# A minibinder against a Mesorhizobium DUF465 protein

The surface this binder covered was a largely helical face of a DUF465 domain-containing protein from an unclassified Mesorhizobium. Hydrophobic side chains from both ends of the target sequence lay there beside several arginines and a glutamate.

Target sequence: MRGRNWIKALRQDEARQVRARIAELEQNLTSASAQNRQRRQEAGHELRNAKFRLERLEECIAAMG

Starting binder, 90 residues: SSLAEDVEDLIDLIQNGQISAEDAVDIADKFIDKHLGDDDGISSLSDDEKAALIPALRKLARVLKKVSGSKKAKKVIRKIKRAIRKLKAS

Co-folded model of the target and the binder:
Amino acid sequence: MRGRNWIKALRQDEARQVRARIAELEQNLTSASAQNRQRRQEAGHELRNAKFRLERLEECIAAMG
Amino acid sequence: SSLAEDVEDLIDLIQNGQISAEDAVDIADKFIDKHLGDDDGISSLSDDEKAALIPALRKLARVLKKVSGSKKAKKVIRKIKRAIRKLKAS
């Protein structure tokens, strides 16, 4: 556990960044609802990818205890 | 801890099966980019630090090759080998 602290910290930092991006995308979808279908579709696609990446990062963190 | 110890920590996680091959490759890629991605980072290492790091990096490349045949793994292994050449030349 202790010998892997830098590796777990790296993944935790990545997860924090992805969570922040998810929050931005969710806000963008709310504010873009009356504007442009293409922008909503692009944001939705990125949001799905970000949620999938977050799930992978959380699994990696959990595997290290 | 030294960079060589950090590499051994990653090798241990891979060999113990505690992280996936995909995660191992991604983490190795980021380690190389952060610490060995430019000549300034390499030149700042002492001779003793380089001497310890080279065999650790060789082992990491062997372990990654054993656990993954992906395009990304091959790219990261090439990065590791390039870093080893620069360490030996510095």
């Amino acid at each position: 556990m202790r010998g892997r602290n830098w590796i777990k910290a790296l993944r935790q930092d990545e997860a924090r960044q992805v969570r922040a991006r998810i929050a931005e995308l969710e806000q963008n979808l709310t504010s873009a609802s009356a504007q442009n279908r293409q922008r909503r579709q692009e944001a939705g696609h990125e949001l799905r990818n970000a949620k999938f990446r977050l799930e992978r990062l959380e699994e990696c963190i959990a595997a290290m205890g | 801890s030294s960079l060589a110890e950090d590499v051994e920590d990653l090798i241990d996680l891979i060999q113990n099966g505690q992280i996936s091959a995909e995660d191992a490759v991604d983490i190795a890629d980021k380690f190389i980019d952060k610490h060995l991605g430019d000549d300034d980072g390499i030149s700042s290492l002492s001779d003793d630090e380089k001497a310890a790091l080279i065999p650790a990096l060789r082992k990491l490349a062997r372990v990654l090759k054993k656990v993954s045949g992906s395009k990304k793994a091959k790219k990261v292994i090439r990065k590791i080998k390039r870093a080893i050449r620069k360490l030996k030349a510095s």

The binder's first helix lay along the target's R4, W6 and I7, its second crossed W6, I7, L10, R11, E14 and C60, and the loop between them reached M64. All structures and outcomes here came from computation, and none was measured. Each design was built on the template, the best sequence up to that point, and compared with it. Replacements always refer to the binder.

## 1. K30F+F31L

For binding to the target, K30F+F31L was predicted to be highly detrimental. In the template, the binder's K30 formed a salt bridge with the target's E14, while F31 lay against the target's W6. This design gave up both the charge pair and the aromatic contact, and no reliable complex emerged. Either loss could have been responsible.

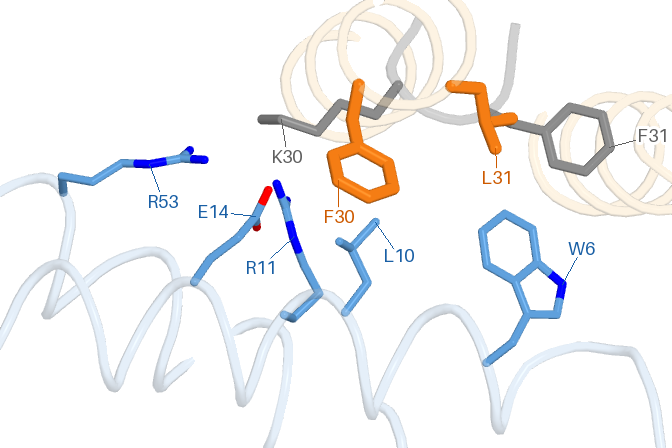
K30F+F31L near the target's W6, L10 and E14, with old side chains gray, new ones orange and target residues blue. These views use one predicted model apiece and draw its polar contacts as dashes; some don't hold up in repeat predictions, and the text doesn't count them.

## 2. L13Y+Q18F+I19A

Variant L13Y+Q18F+I19A behaved as a severely compromised binder in the prediction, with no dependable placement. The binder's L13 had rested on the target's R4 and I7, I19 on M64, and Q18 had only grazed A63. Two added rings and a shortened side chain probably reshaped this end of the interface too much.

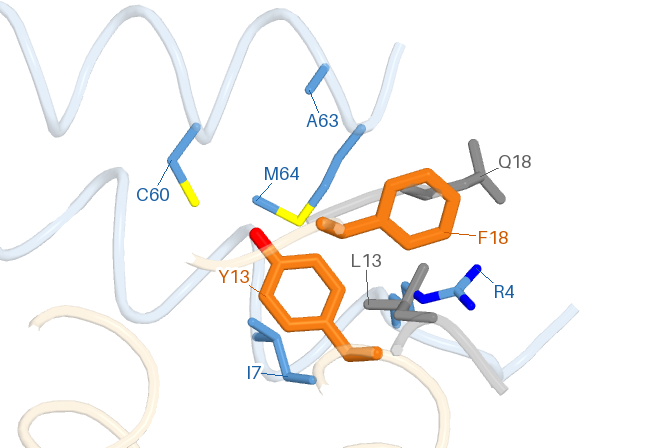
L13Y and Q18F with the target's R4, I7, A63 and M64.

## 3. D9E+L10G+F31Y

D9E+L10G+F31Y sharply lowered predicted affinity and left the binding geometry uncertain. The binder's D9 had been marginal, but its L10 had covered the target's I7, and F31 had met W6. Glycine removes the leucine's hydrophobic surface and tends to loosen a helix, making it a plausible culprit, though the other replacements may have contributed.

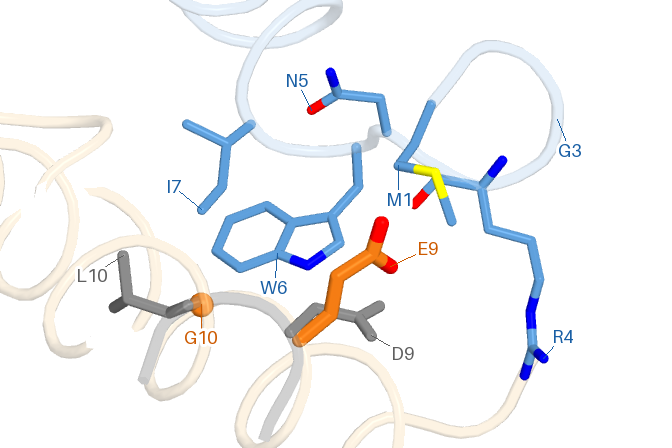
D9E and L10G beside the target's R4, W6 and I7.

## 4. D9V+K30R

As a result of D9V+K30R, predicted affinity was lost. The binder's V9 settled against the target's G3 and R4, and R30 kept the salt bridge to E14 but left the target's L10. Elsewhere, the binder's L10 gained the target's W6 and D23 paired with R56, while L13 lost I7 and I27 lost the target's L10. The new contacts apparently did not repay the disturbed hydrophobic packing.

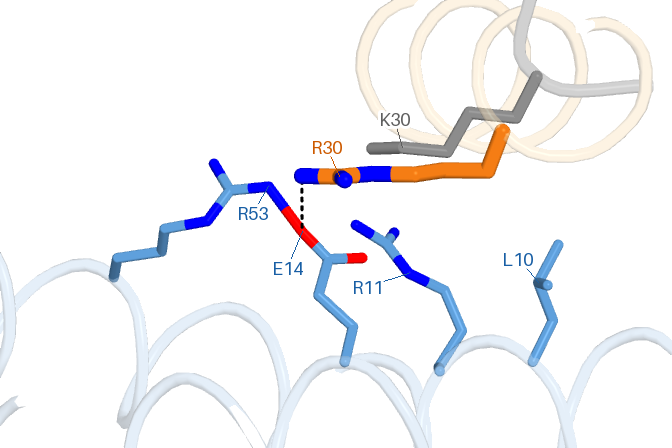
K30R among the target's L10, R11, E14 and R53.

## 5. I19F+K30R

I19F+K30R was strongly detrimental to modelled binding, and the binder could not be positioned with confidence. The arginine had allowed a defined complex in design 4, which cast suspicion on I19F. A rigid ring may not fit where the binder's isoleucine met the target's M64, although phenylalanine was never tested there alone.

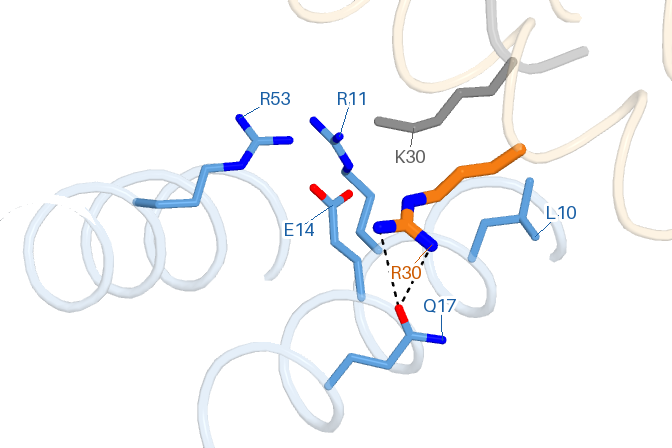
K30R with the target's L10, R11, E14, Q17 and R53.

## 6. D6N+L10V+I27L

Variant D6N+L10V+I27L came out as a much weaker predicted binder, without a settled orientation. The binder's D6 had touched the target's W6 and made a backbone hydrogen bond with it, L10 had met I7, and I27 had spanned the target's W6, I7, L10 and R11. Each replacement was conservative, but together they altered one small patch where exact shape seemed to matter.

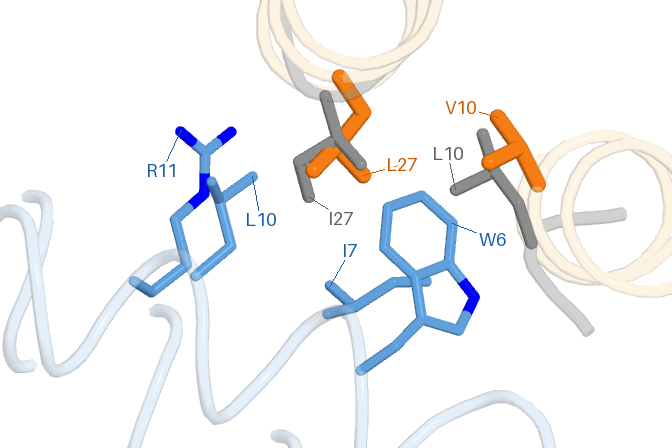
I27L and L10V around the target's W6, I7, L10 and R11.

## 7. L10N+L13M

L10N+L13M cut computed affinity steeply, and no trustworthy complex formed. Both binder leucines, one helical turn apart, had lain against the target's I7. Asparagine brings a polar amide to that hydrophobic spot and methionine trades a branched side chain for a flexible one, so the cover over I7 probably suffered.

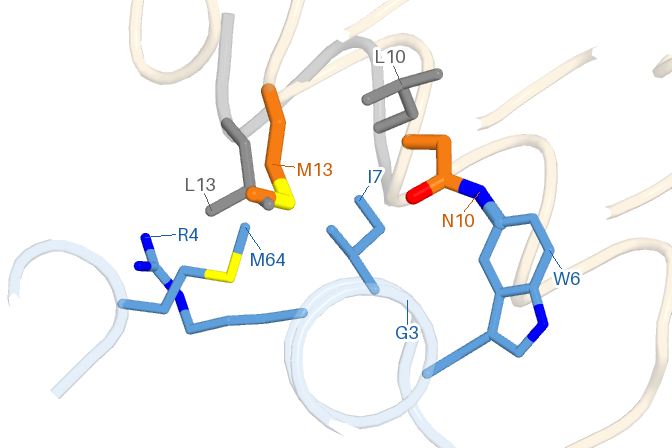
L13M and L10N near the target's R4, W6, I7 and M64.

## 8. D9G+H35N+G69S

With D9G+H35N+G69S, predicted affinity was gained, and this design became the template. The binder's G9 only skimmed the target's G3, R4 and I7, much as the aspartate had skimmed this region, and positions 35 and 69 made no lasting target contact before or after. The contacts did not explain the gain. Removing a side chain may have let the first helix sit more comfortably, but the credit belonged to the set.

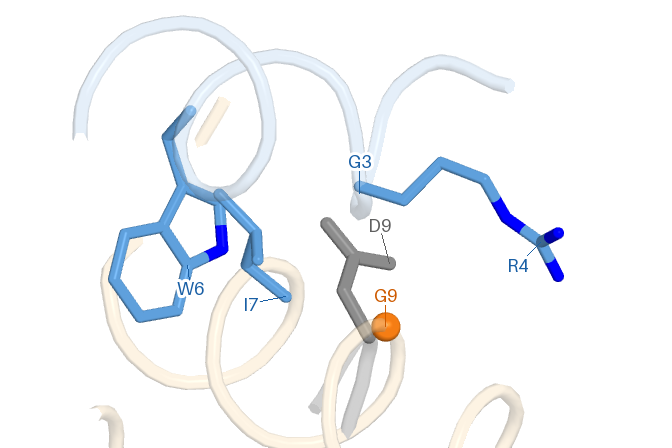
D9G beside the target's G3, R4, W6 and I7.

## 9. D6Y+D23F+F31S

For predicted binding, D6Y+D23F+F31S was very damaging, leaving no credible arrangement of the chains. The binder's D23 had paired with the target's R11 and touched C60, and phenylalanine cannot supply that charge. D6 and F31, both neighbours of the target's W6, changed drastically in size at the same time, so there were several likely causes.

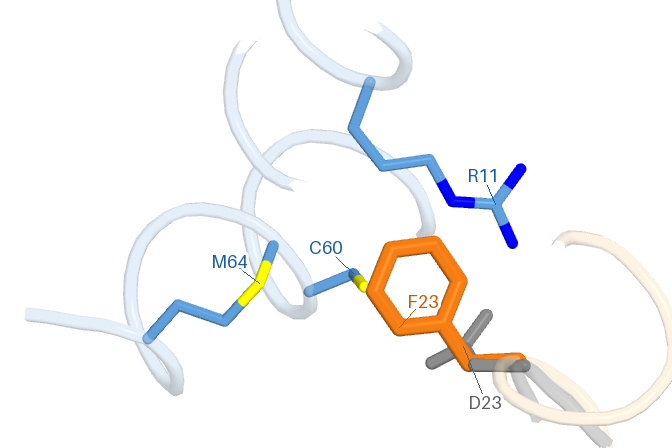
D23F, laid onto the earlier design's pose, with the target's R11, C60 and M64.

## 10. L13F+K30A

Variant L13F+K30A behaved as a badly impaired binder in the model, and its position was unresolved. In this template the binder's L13 reached the target's M64 as well as R4 and I7, a setting that a ring might crowd. Alanine at 30 also removed the binder's positive partner for the target's E14.

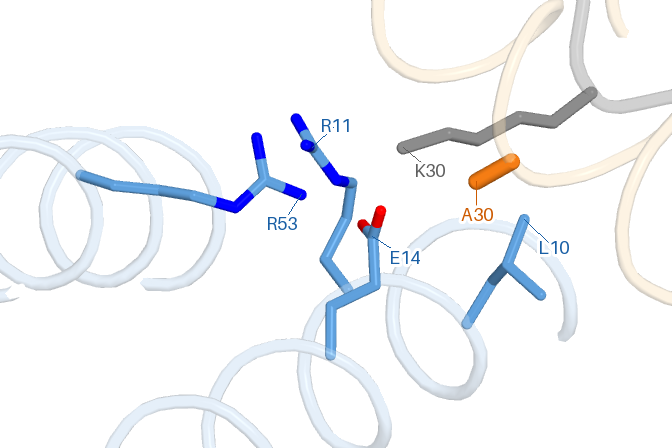
K30A with the target's L10, R11, E14 and R53.

## 11. I27L+F31M

I27L+F31M greatly lowered predicted affinity, although the complex remained defined. The binder's L27 kept the target's W6, I7 and R11 but lost its L10, and M31 still met W6. The binder's own L10 gained W6, while L13 lost I7 and D23 lost C60. Retaining hydrophobic character was evidently not enough: the branching of isoleucine, the flat face of phenylalanine, or both seemed to set how the helices sat.

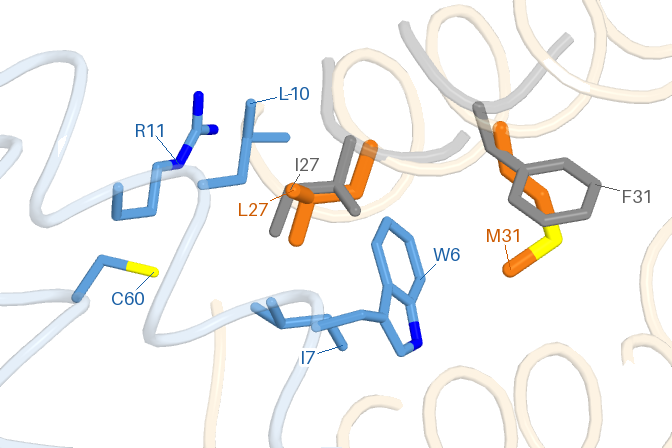
I27L+F31M against the target's W6, I7, L10, R11 and C60.

## 12. E5Q+L10E+L13F

As a result of E5Q+L10E+L13F, much of the computed affinity was lost, along with any convincing docking. The binder's E5 had merely brushed the target's R2 and G3. The likelier trouble lay at the target's I7, where the binder's two leucines gave way to a carboxylate, which is costly to bury, and a bulky ring.

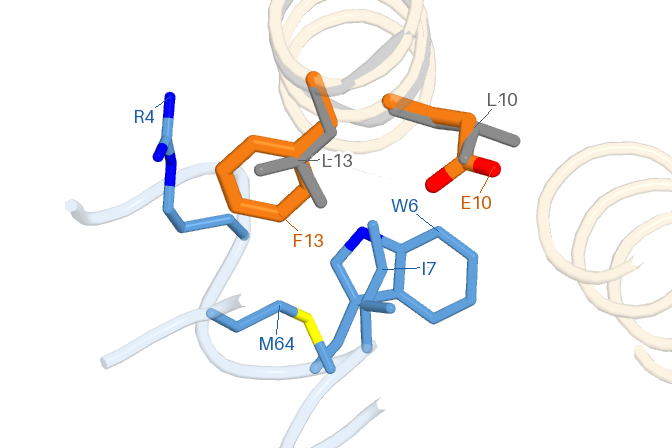
L13F and L10E, laid onto the earlier design's pose, near the target's R4, W6, I7 and M64.

## 13. I19T+D26L+I27T

I19T+D26L+I27T was predicted to be severely detrimental, and the model found no secure fit. Threonine keeps isoleucine's branching but is smaller and polar, so it probably served poorly against the target's M64 and the patch around I7. D26L removed a like-charge approach to the target's E14, but also a salt bridge to R11.

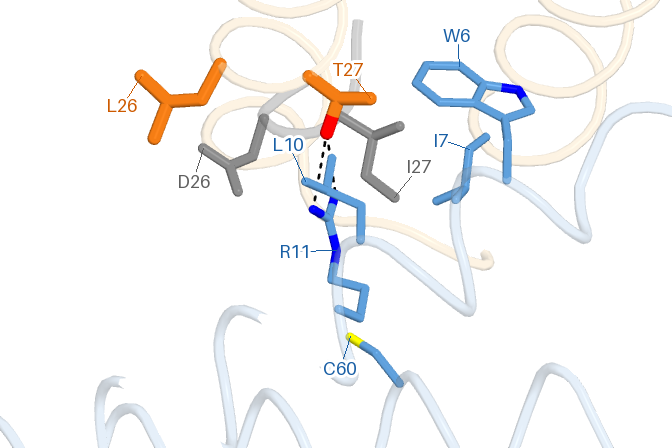
I27T and D26L with the target's W6, I7, L10, R11 and C60.

## 14. Q18I+K72E

Variant Q18I+K72E behaved as an improved binder in the prediction and became the template, keeping the replacements from design 8. The binder's Q18 had been hydrogen bonded to the target's R4, whereas I18 nestled against A63 and M64. An exposed hydrogen bond competes with water, so exchanging it for nonpolar contact could have helped. Position 72 had no persistent target contact in either form, but an indirect contribution from K72E could not be excluded.

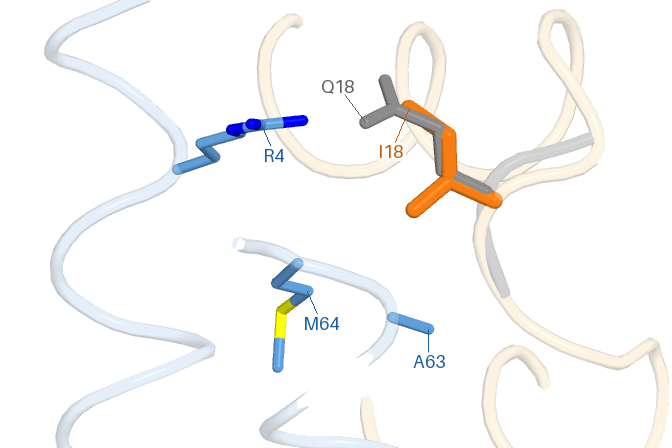
Q18I with the target's R4, A63 and M64.

## 15. D6E+K30A

D6E+K30A reduced expected affinity by a wide margin. The binder's E6 preserved both the backbone hydrogen bond and the packing with the target's W6. A30, however, lost the salt bridge to E14 and only grazed the target's L10, and the binder's D26 parted from R11. Unfavorable approaches of K30 to the target's R11 and R53, and of D26 to E14, vanished too. The lost charge pairs probably outweighed that relief.

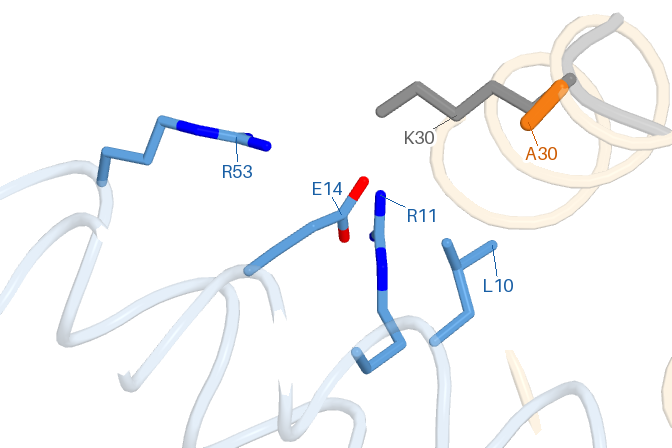
K30A amid the target's L10, R11, E14 and R53.

## 16. L13Q+I27F

With L13Q+I27F, predicted affinity fell heavily and the binding mode became uncertain. Both binder positions had contacted the target's I7, one from each helix. Glutamine made the first polar and phenylalanine enlarged the second, and either might have spoiled a close fit.

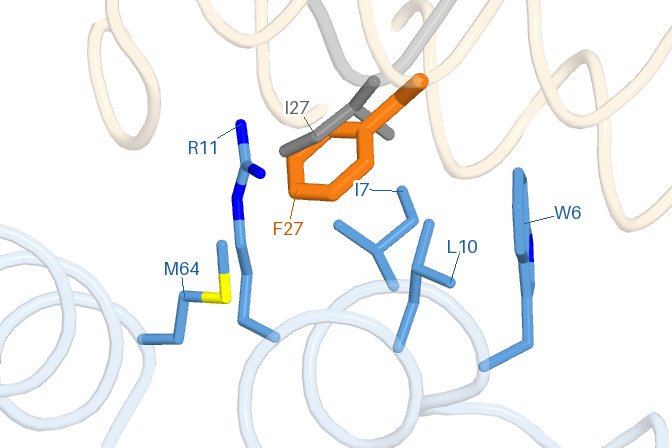
I27F near the target's W6, I7, L10, R11 and M64.

## 17. G9I+I18F

For modelled binding, G9I+I18F was highly unfavorable, yielding no well-defined complex. Isoleucine added bulk where the binder's G9 passed the target's G3 and R4, and a ring replaced the branched side chain against A63 and M64. The result echoed the designs carrying E9, V9 or F18, suggesting limited room at one or both sites.

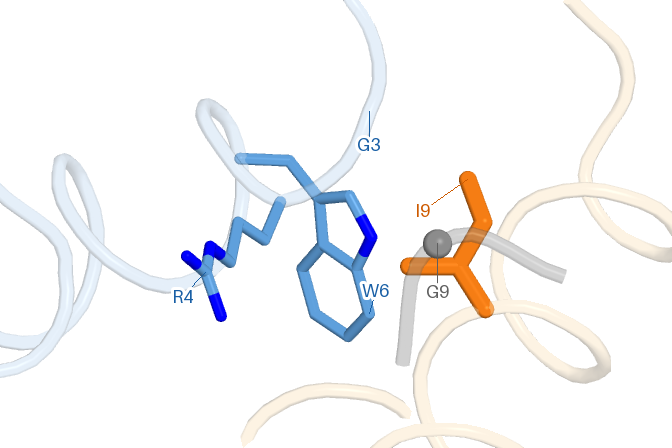
G9I beside the target's G3, R4 and W6.

## 18. D12T+I27Y+F31E

Variant D12T+I27Y+F31E was a far poorer predicted binder and could not be placed reliably. The binder's D12 had made only glancing contact with the target's M1. More tellingly, I27 and F31 had both lain against the target's W6, and a large phenol and a charged carboxylate were unlikely to reproduce their fit.

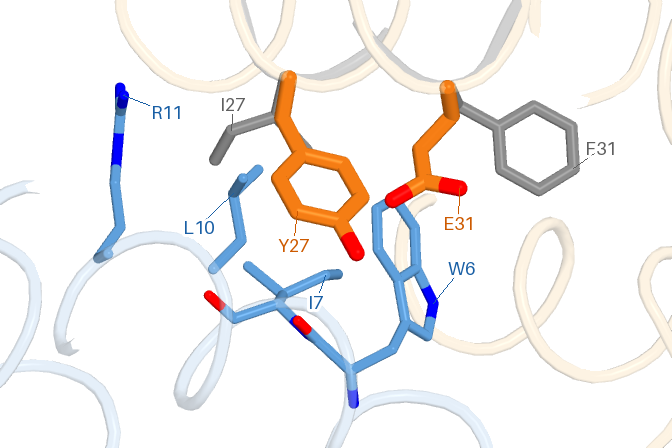
I27Y and F31E, laid onto the earlier design's pose, with the target's W6, I7, L10 and R11.

## 19. D40G+S43D

D40G+S43D kept predicted affinity essentially unchanged, and the template was retained. Both positions lay in the binder's third helix, without sustained target contact before or after. The binder's K30 gained packing against the target's E14 and E22 lost its salt bridge to R56, with no evident net effect.

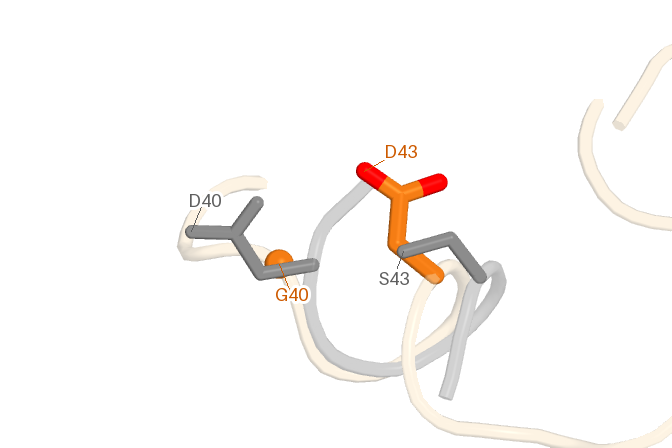
D40G+S43D, with no target residue close enough to be drawn.

## What the predictions favor

The best sequence was design 14, carrying D9G+Q18I+H35N+G69S+K72E. It had a confidently modelled interface and was predicted to bind far better than the start.

Final binder: SSLAEDVEGLIDLIQNGIISAEDAVDIADKFIDKNLGDDDGISSLSDDEKAALIPALRKLARVLKKVSSSKEAKKVIRKIKRAIRKLKAS

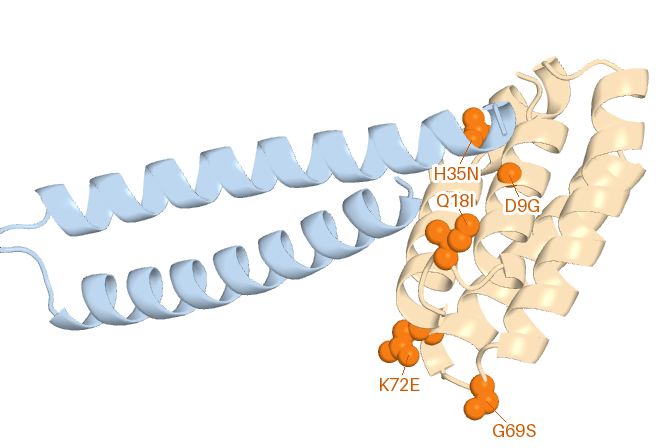
The whole final complex, with the target pale blue, the binder pale orange and side chains that differ from the start as orange spheres.

Replacements always came in groups, so preferences at single positions remain inferences. The predictions favored a closely fitted hydrophobic center on the target's W6, I7 and L10, supplied by the binder's L10, L13, I27 and F31, with D6 making a backbone hydrogen bond to W6. At the target's A63 and M64, they favored branched aliphatic side chains, the binder's I18 and I19. Where the first helix passed the target's G3 and R4, glycine at binder position 9 fared best.

Beside that center, the predictions favored complementary charges: the binder's D23 and D26 for the target's R11, and K30 for E14. The pairing of the binder's E22 with the target's R56 appeared more dispensable.

The changes to avoid were new aromatic rings at binder positions 13, 18, 19 and 27, small or polar side chains in the hydrophobic center, bulk at 9, and loss of the charges facing the target's R11 and E14. Even designs with conservative replacements at 10, 13, 27, 30 or 31 lost predicted affinity, so this target appeared to want the right shape as much as the right chemistry.